Side-chain substitutions in a minibinder against a bacterial MarR family regulator

A tyrosine projecting from a helix of the target, a bacterial MarR family transcriptional regulator, lay at the center of the binding site, where the second and third helices of a 90-residue minibinder both met it. Arginines and other aromatic side chains lay nearby. All structures and outcomes described here were computed, and none was measured.

Target sequence: MLDIAEHRQKLILKNLAQLDDRINEIQEECIILYLKSFIGDGAELLSPYQFSNITHIKYDTVINVLKRKVKFKPYQQRRWCYCILYQWDTIIDTLNKKHVAESKNFEKDKFEKNFNEAFWHWATIGRDLKQLDKLKEKVEEMQSNFSPRNK

Starting binder sequence: SEFIRYLMSLSQEEKEEELRRLEREKKKGLKRLMELDDKLYKLKEEEGGEEGEEESEEQKELDKKIEKQVDELDEIFIDIDVVEQLILQP

Predicted complex (target, then binder):
């Protein structure tokens, strides 16, 4: 009984770790794709410098994330989303002014829809990742009840 | 399920008041997060840390507070979505 339960728990922990890695990869891809939709070198886009000044995220961090040279810490994807939400009006106003300067219309409603769709996934996945961490901890506690060897 | 059953027991007006309360908590949480981010930014400038250098204990402490605040915001946003859905589909 306990040997079978311990084996099942090890498989569950392995599968949870693989799922956790996959979810983190998807979250990184989603936020980078969204960020690139409005941050970049185009005259109508926020420059990485403007984004850094608005959000107080350091310029080098912004550049390295956009080029995928650094990995997000587990909570950083959601943190960036919240920074954007806190500065929403400033970002919207800045993007609108840049579009007008290029004789273009800023489609605010479409921008908000795209953010809300991506953001809902980010926030929900963030909570699910936290619950997975708690589950992993509980399974590890159950394994300690099988006379652990000096590991 | 307990939280959802509580919300379902509320009148439409009570649900809207709960949503207003949650929106206030959201604003507080976002402001708190930005204050923590600003503190960490200033601390990193003062300590002159190079990219990739080991974080100080004070930086690690602020990172933990930031992570906690992010987790609290996650829960607030999920609760807001639940209440909004219940308001639209009673």

In the starting model this tyrosine, target Tyr82, was surrounded by binder Leu30, Leu33, Val70, Leu73 and Phe77 and was hydrogen bonded to binder Asp74. Beside it, target Arg78 and Arg79 paired with aspartates of the binder. Each substitution was made in the binder, on the best design so far, and was judged against that design.

I66S was predicted to bind more weakly than the starting design. Ile66, in the binder's third helix, had rested against target Tyr75, and the serine variant could not be placed on the target with confidence. A small polar side chain probably covered the aromatic ring less well than isoleucine did.

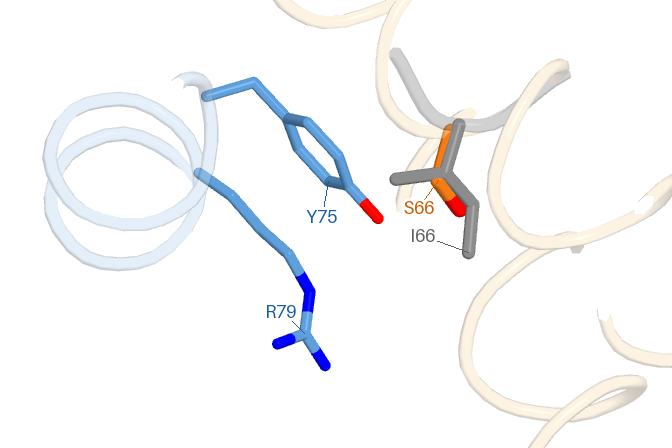
I66S near target Tyr75 and Arg79, with the variant laid onto the earlier design's pose and the old side chain in gray, the new one in orange and target residues in blue. Dashes in these pictures mark polar contacts in a single prediction; only those that persist from model to model count as bonds in the text.

With E67I, predicted binding was weaker. Glu67, the next residue along the binder helix, had also lain against target Tyr75, and no reliable complex emerged with isoleucine. Glutamate can offer its methylene groups to a ring while keeping its charge in water, an arrangement that a branched hydrocarbon may have been unable to reproduce.

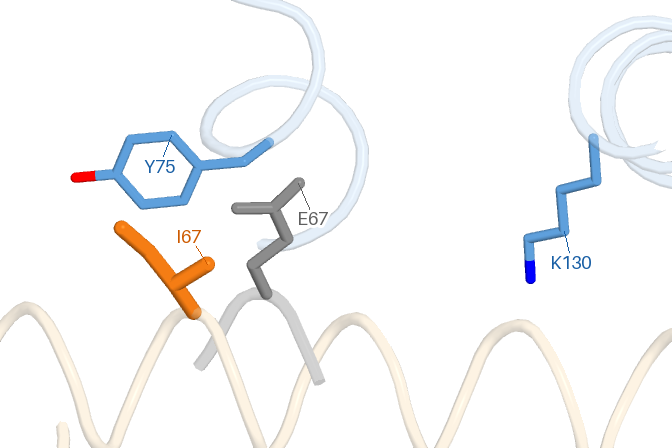
E67I with target Tyr75 and Lys130.

M34I was strongly disfavored by the calculation. Met34, in the binder's second helix, had reached target Cys83 and Tyr86, whereas the variant had no well-defined binding position. Both side chains are hydrophobic, so the cause was plausibly shape: isoleucine is shorter and carries its bulk near the backbone.

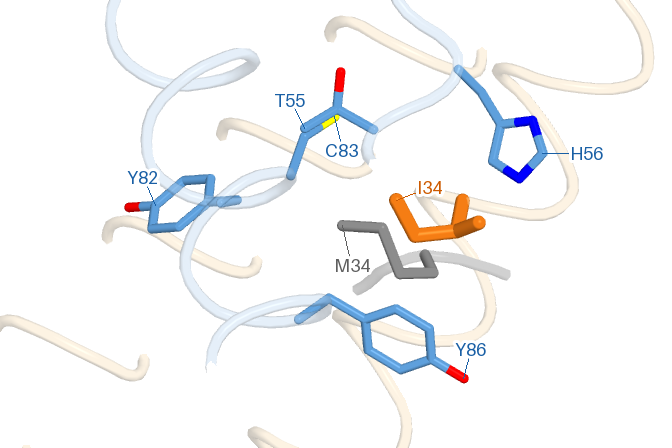
M34I among target Thr55, His56, Tyr82, Cys83 and Tyr86.

The D37L design was expected to be a much weaker binder. Asp37 of the binder's second helix had formed a salt bridge with target Arg79. Leucine is similar in outline but offers arginine neither a charge nor a hydrogen-bond acceptor. The loss of a polar partner was a likely cause, although the variant's placement was too uncertain to confirm it.

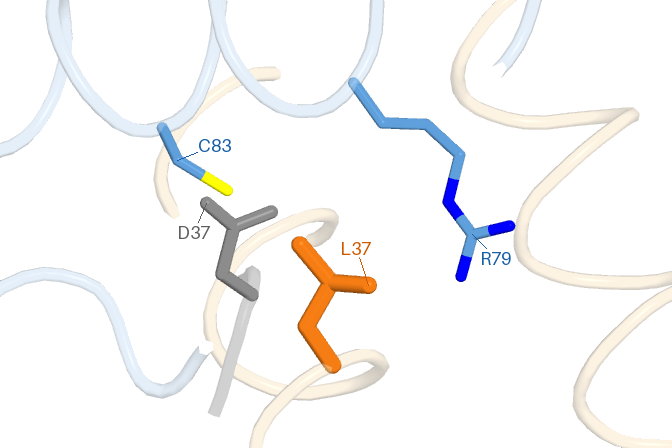
D37L beside target Arg79 and Cys83.

Y41F weakened predicted binding. Tyr41, further along the binder's second helix, had lain against target Lys58, and the phenylalanine variant gave no dependable model of the complex. Only the hydroxyl group was removed, which suggested that a polar tip suited this neighborhood, but the starting contacts showed no hydrogen bond to account for the effect.

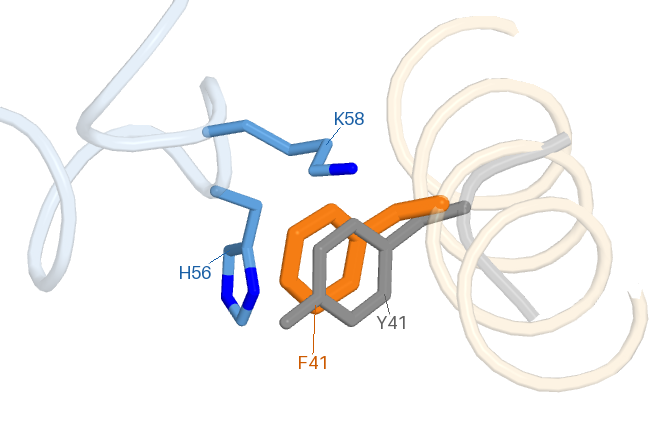
Y41F beside target His56 and Lys58.

E67L was predicted to bind much more weakly. Binder Glu67 had touched target Tyr75, and with leucine in its place the binder could not be positioned reliably. Leucine suits helices better than isoleucine does, so the two results together pointed to the loss of glutamate itself, whose charge may have complemented this basic part of the target.

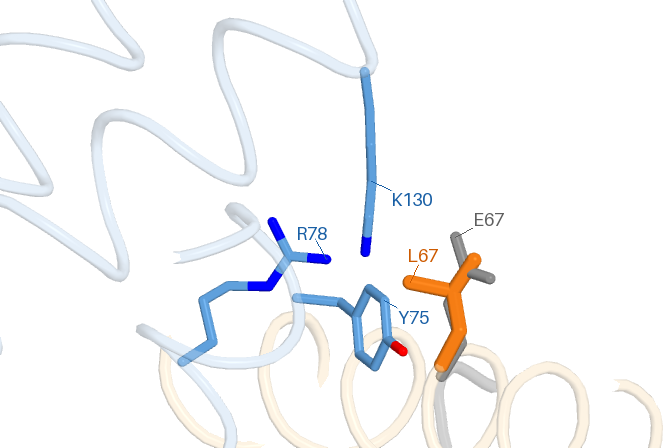
E67L with target Tyr75, Arg78 and Lys130.

For L33Y, predicted binding was far weaker. Leu33 in the binder's second helix had formed part of the hydrophobic rim around target Tyr82. No trustworthy arrangement was found for the variant, and the larger, rigid ring may have crowded a space that leucine already filled.

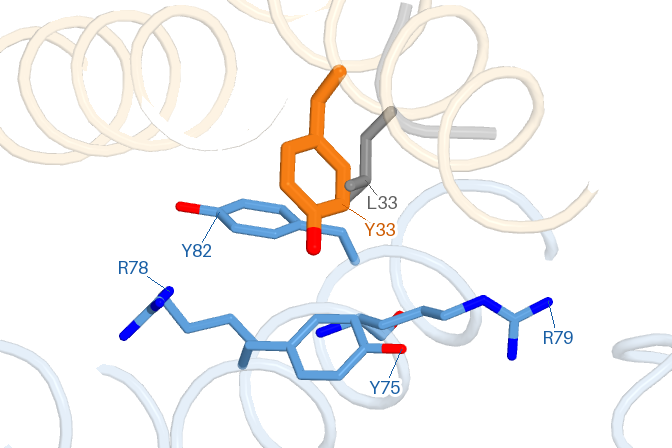
L33Y among target Tyr75, Arg78, Arg79 and Tyr82.

M34F was predicted to bind more tightly and became the best design so far. Where binder Met34 had touched target Cys83 and Tyr86, Phe34 lay against target His56 and Tyr86. Binder Tyr41 also gained contact with target His56, and binder Leu33 with target Arg79, while binder Asp63 lost its salt bridge to target Lys73 and its hydrogen bond to target Tyr75. The flat ring appeared to span the gap between a target loop and helix, which isoleucine was probably too short to do. Phe34 was carried forward.

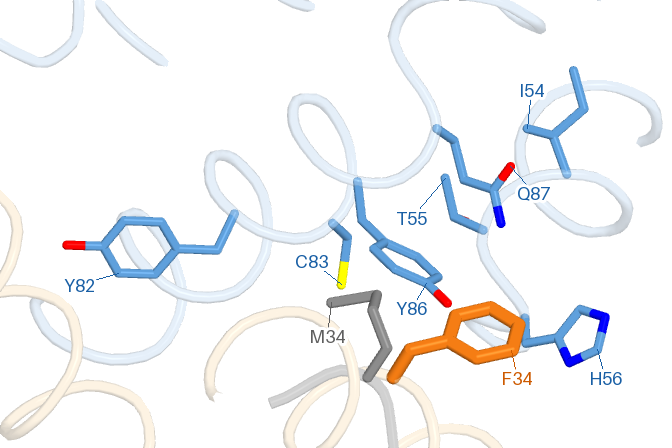
M34F among target Ile54, Thr55, His56, Tyr82, Cys83, Tyr86 and Gln87.

When V70I was added to the Phe34 design, the modelled interface deteriorated sharply. Val70, in the binder's third helix, had nestled among target Tyr75, Arg78, Arg79 and Tyr82. Ile70 no longer touched target Arg78, the binder shifted, and binder Asp71 lost its salt bridge to that arginine. Binder Leu33 also parted from target Arg79. One extra carbon seemed enough to displace the helix from a closely fitting site.

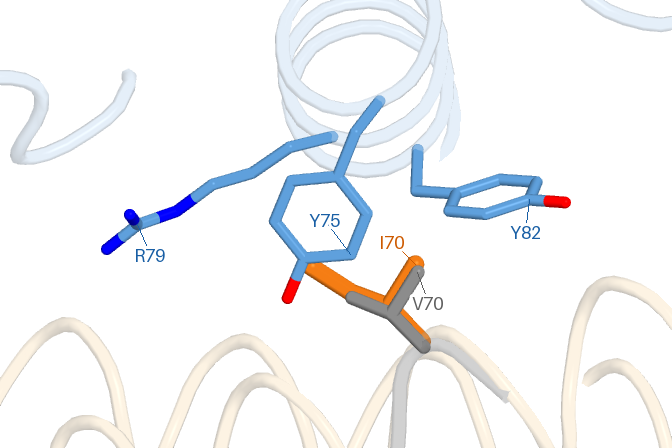
V70I with target Tyr75, Arg79 and Tyr82, the old binder laid onto the new pose.

The calculation disfavored F77G. Phe77 of the binder's third helix had covered target Tyr82, Leu85 and Trp120, whereas glycine made no persistent contact. Elsewhere, binder Glu45 lost its salt bridge to target Lys58, and new contacts appeared, including binder Lys44 against that lysine and binder Asp38 against target His56. These evidently did not make up for the missing ring, and glycine may also have loosened the helix.

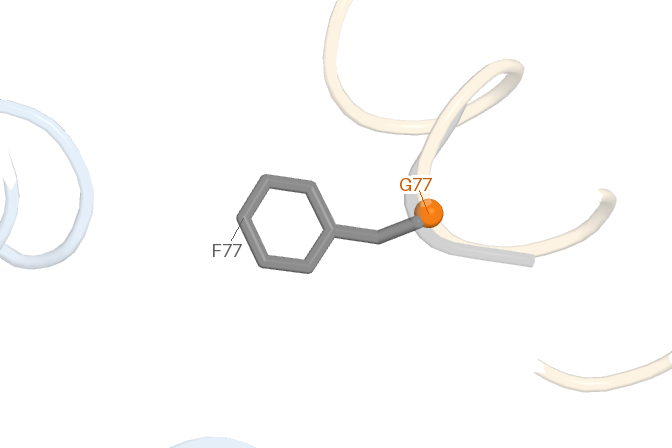
F77G with the old binder laid onto the new pose and no target residue close enough to be drawn.

D74E was expected to be a far weaker binder. Asp74, in the binder's third helix, had joined a salt bridge to target Arg78 with hydrogen bonding and packing at target Tyr82. Glu74 still touched the arginine and kept a backbone hydrogen bond with the tyrosine, but the salt bridge and the other hydrogen bond disappeared, and the binder moved. Since the charge was unchanged, the exact reach of the carboxylate probably mattered.

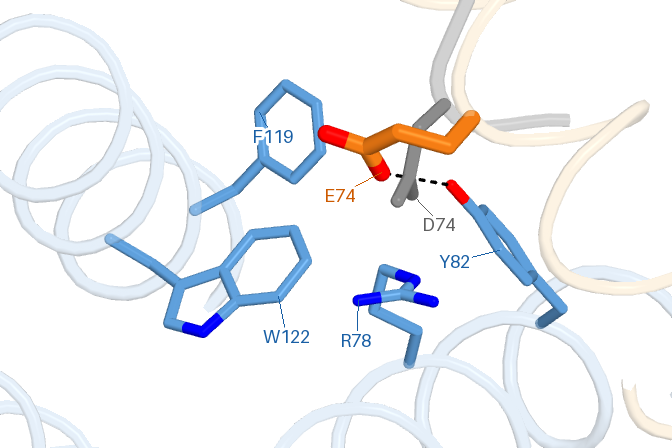
D74E with target Arg78, Tyr82, Phe119 and Trp122.

L73A made predicted binding much weaker. Leu73 of the binder's third helix had leaned on target Tyr82. Alanine still touched that residue and gained a backbone hydrogen bond with it, while binder Leu33 lost contact with target Arg79. These changes hardly explained so large an effect, though a methyl group would bury less of the tyrosine and might support the neighboring binder helix less well.

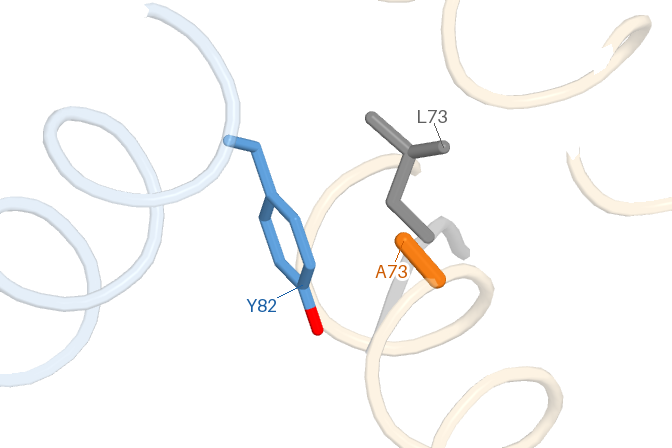
L73A beside target Tyr82.

The V70L design was heavily disfavored. Like valine, binder Leu70 touched target Tyr75, Arg78, Arg79 and Tyr82. Binder Phe34 gained contact with target Gln87 and binder Asp38 with target His56, but binder Leu33 separated from target Arg79 and the salt bridge from binder Glu45 to target Lys58 was lost. The contacts gave no clear cause, yet together with V70I the result suggested little room for anything larger than valine.

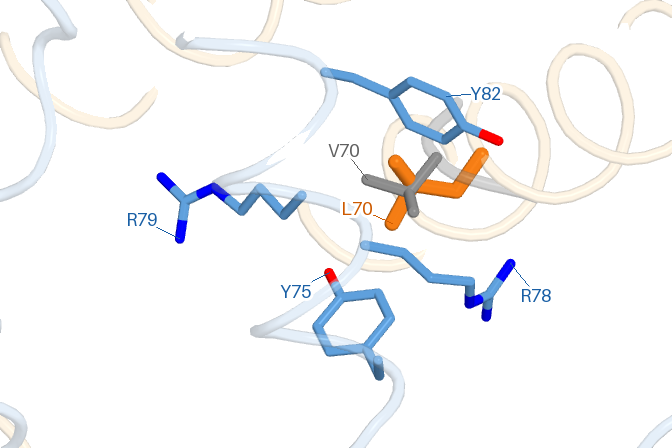
V70L among target Tyr75, Arg78, Arg79 and Tyr82.

D37R was predicted to bind far more weakly. It removed the salt bridge between binder Asp37 and target Arg79, and the calculation did not settle on a bound arrangement. A long, positive side chain facing another arginine would be expected to bring both repulsion and crowding.

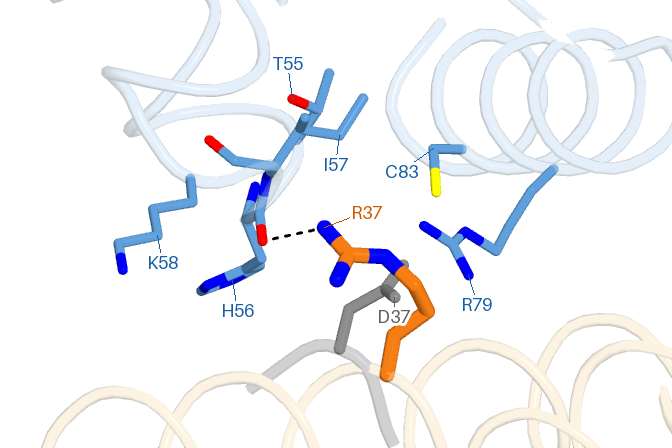
D37R with target Thr55, His56, Ile57, Lys58, Arg79 and Cys83.

With D38L, the modelled interface deteriorated. Asp38, in the binder's second helix, had been hydrogen bonded to target His56, and leucine merely rested against that histidine. Contacts from binder Leu33 to target Arg79 and from binder Val70 to target Tyr75 were also lost. Nonpolar contact seemed a poor exchange for the hydrogen bond.

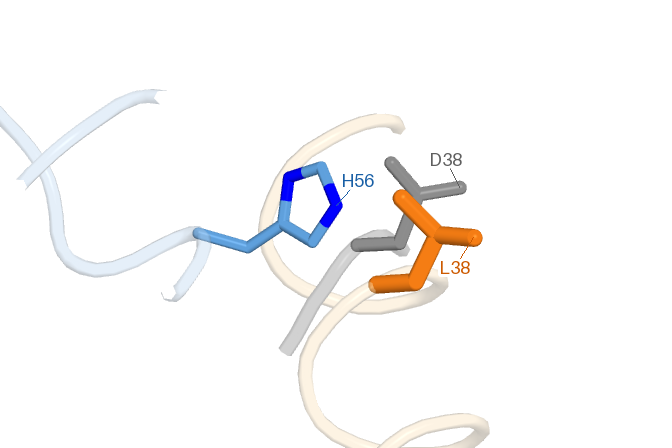
D38L beside target His56.

D38A gave much weaker predicted binding. Alanine likewise touched target His56 without the hydrogen bond of binder Asp38, and the links from binder Leu33 to target Arg79 and from binder Glu45 to target Lys58 disappeared. Both variants at this position thus argued for a polar partner for the histidine, with leucine's larger surface perhaps recovering part of the loss.

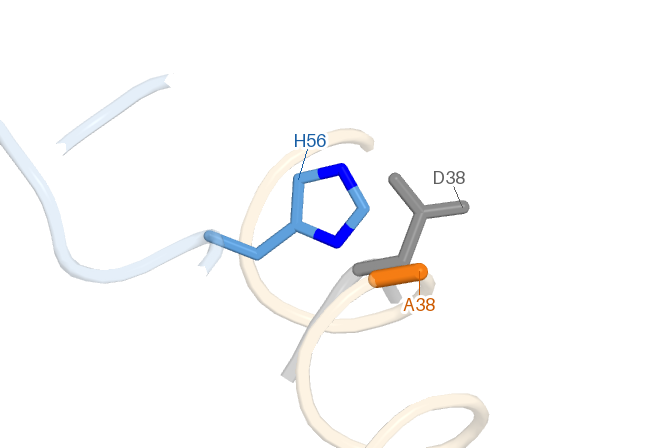
D38A beside target His56.

The D74I design was expected to be a much weaker binder. Isoleucine could reproduce neither the salt bridge from binder Asp74 to target Arg78 nor its side-chain hydrogen bond to target Tyr82, and no credible complex was obtained. Read alongside D74E, this implied a need for both the carboxylate and the short side chain that held it in place.

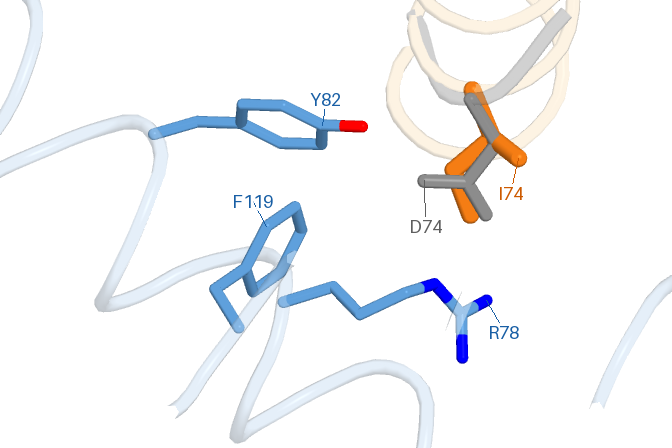
D74I with target Arg78, Tyr82 and Phe119, the variant laid onto the earlier design's pose.

D37N strengthened predicted binding and was retained. In place of the aspartate's salt bridge, binder Asn37 made a hydrogen bond to target Arg79, and it also bonded to the backbone of target Thr55 and His56 and touched target Cys83. Binder Phe34 gained contact with target Thr55 and Gln87, and binder Asp63 regained its hydrogen bond to target Tyr75. An amide can donate as well as accept hydrogen bonds, which probably let it tie the loop to the arginine in a way that aspartate, leucine and arginine could not. Binder Leu33 lost contact with target Arg79 here too, so that loss alone was unlikely to explain the weaker predictions for other designs.

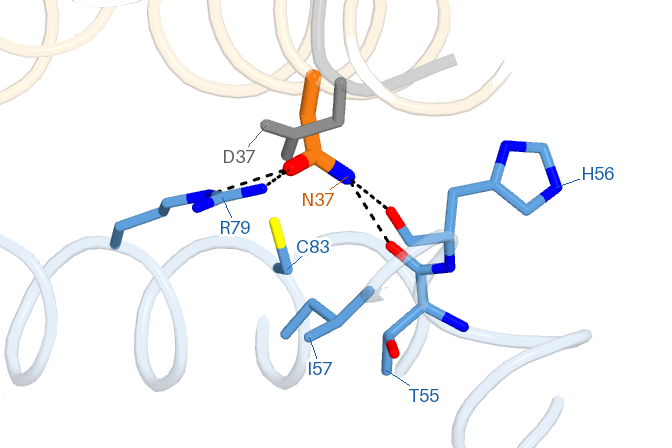
D37N with target Thr55, His56, Ile57, Arg79 and Cys83.

The best design overall was M34F+D37N, which was predicted to bind much more tightly than the starting design and had a confidently modelled interface.

Final binder sequence: SEFIRYLMSLSQEEKEEELRRLEREKKKGLKRLFELNDKLYKLKEEEGGEEGEEESEEQKELDKKIEKQVDELDEIFIDIDVVEQLILQP

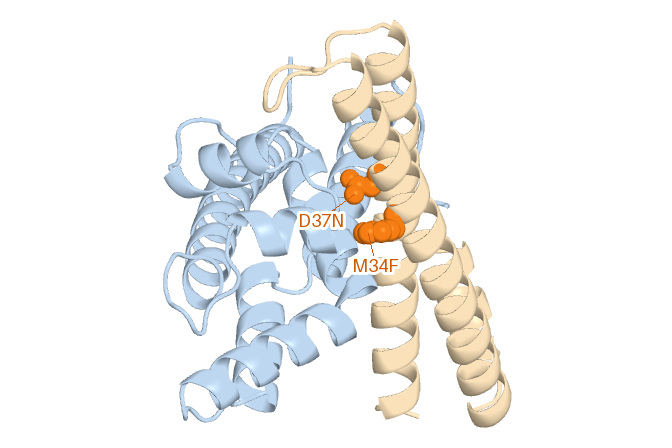
The whole final complex, with the target in pale blue, the binder in pale orange and the side chains changed by M34F+D37N as orange spheres.

Taken together, the predictions favored a binder that enclosed target Tyr82 with closely fitted hydrophobic side chains: leucine at binder positions 33 and 73, valine at 70 and phenylalanine at 77. They favored a short acidic residue, binder Asp74, to engage target Arg78 and Tyr82 at once. Toward the target's His56 loop, the preferred binder residues were an aromatic ring at 34, an asparagine amide at 37, a hydrogen-bonding aspartate at 38 and tyrosine at 41. Near target Tyr75, binder Ile66 and Glu67 were preferred to the alternatives tried. The changes to avoid, according to the calculations, were added bulk at binder positions 33 and 70, smaller side chains at 66, 73 and 77, isoleucine at 34, a longer acid at 74, a positive charge facing target Arg79, and hydrocarbon side chains in place of the polar ones at 37, 38, 67 and 74.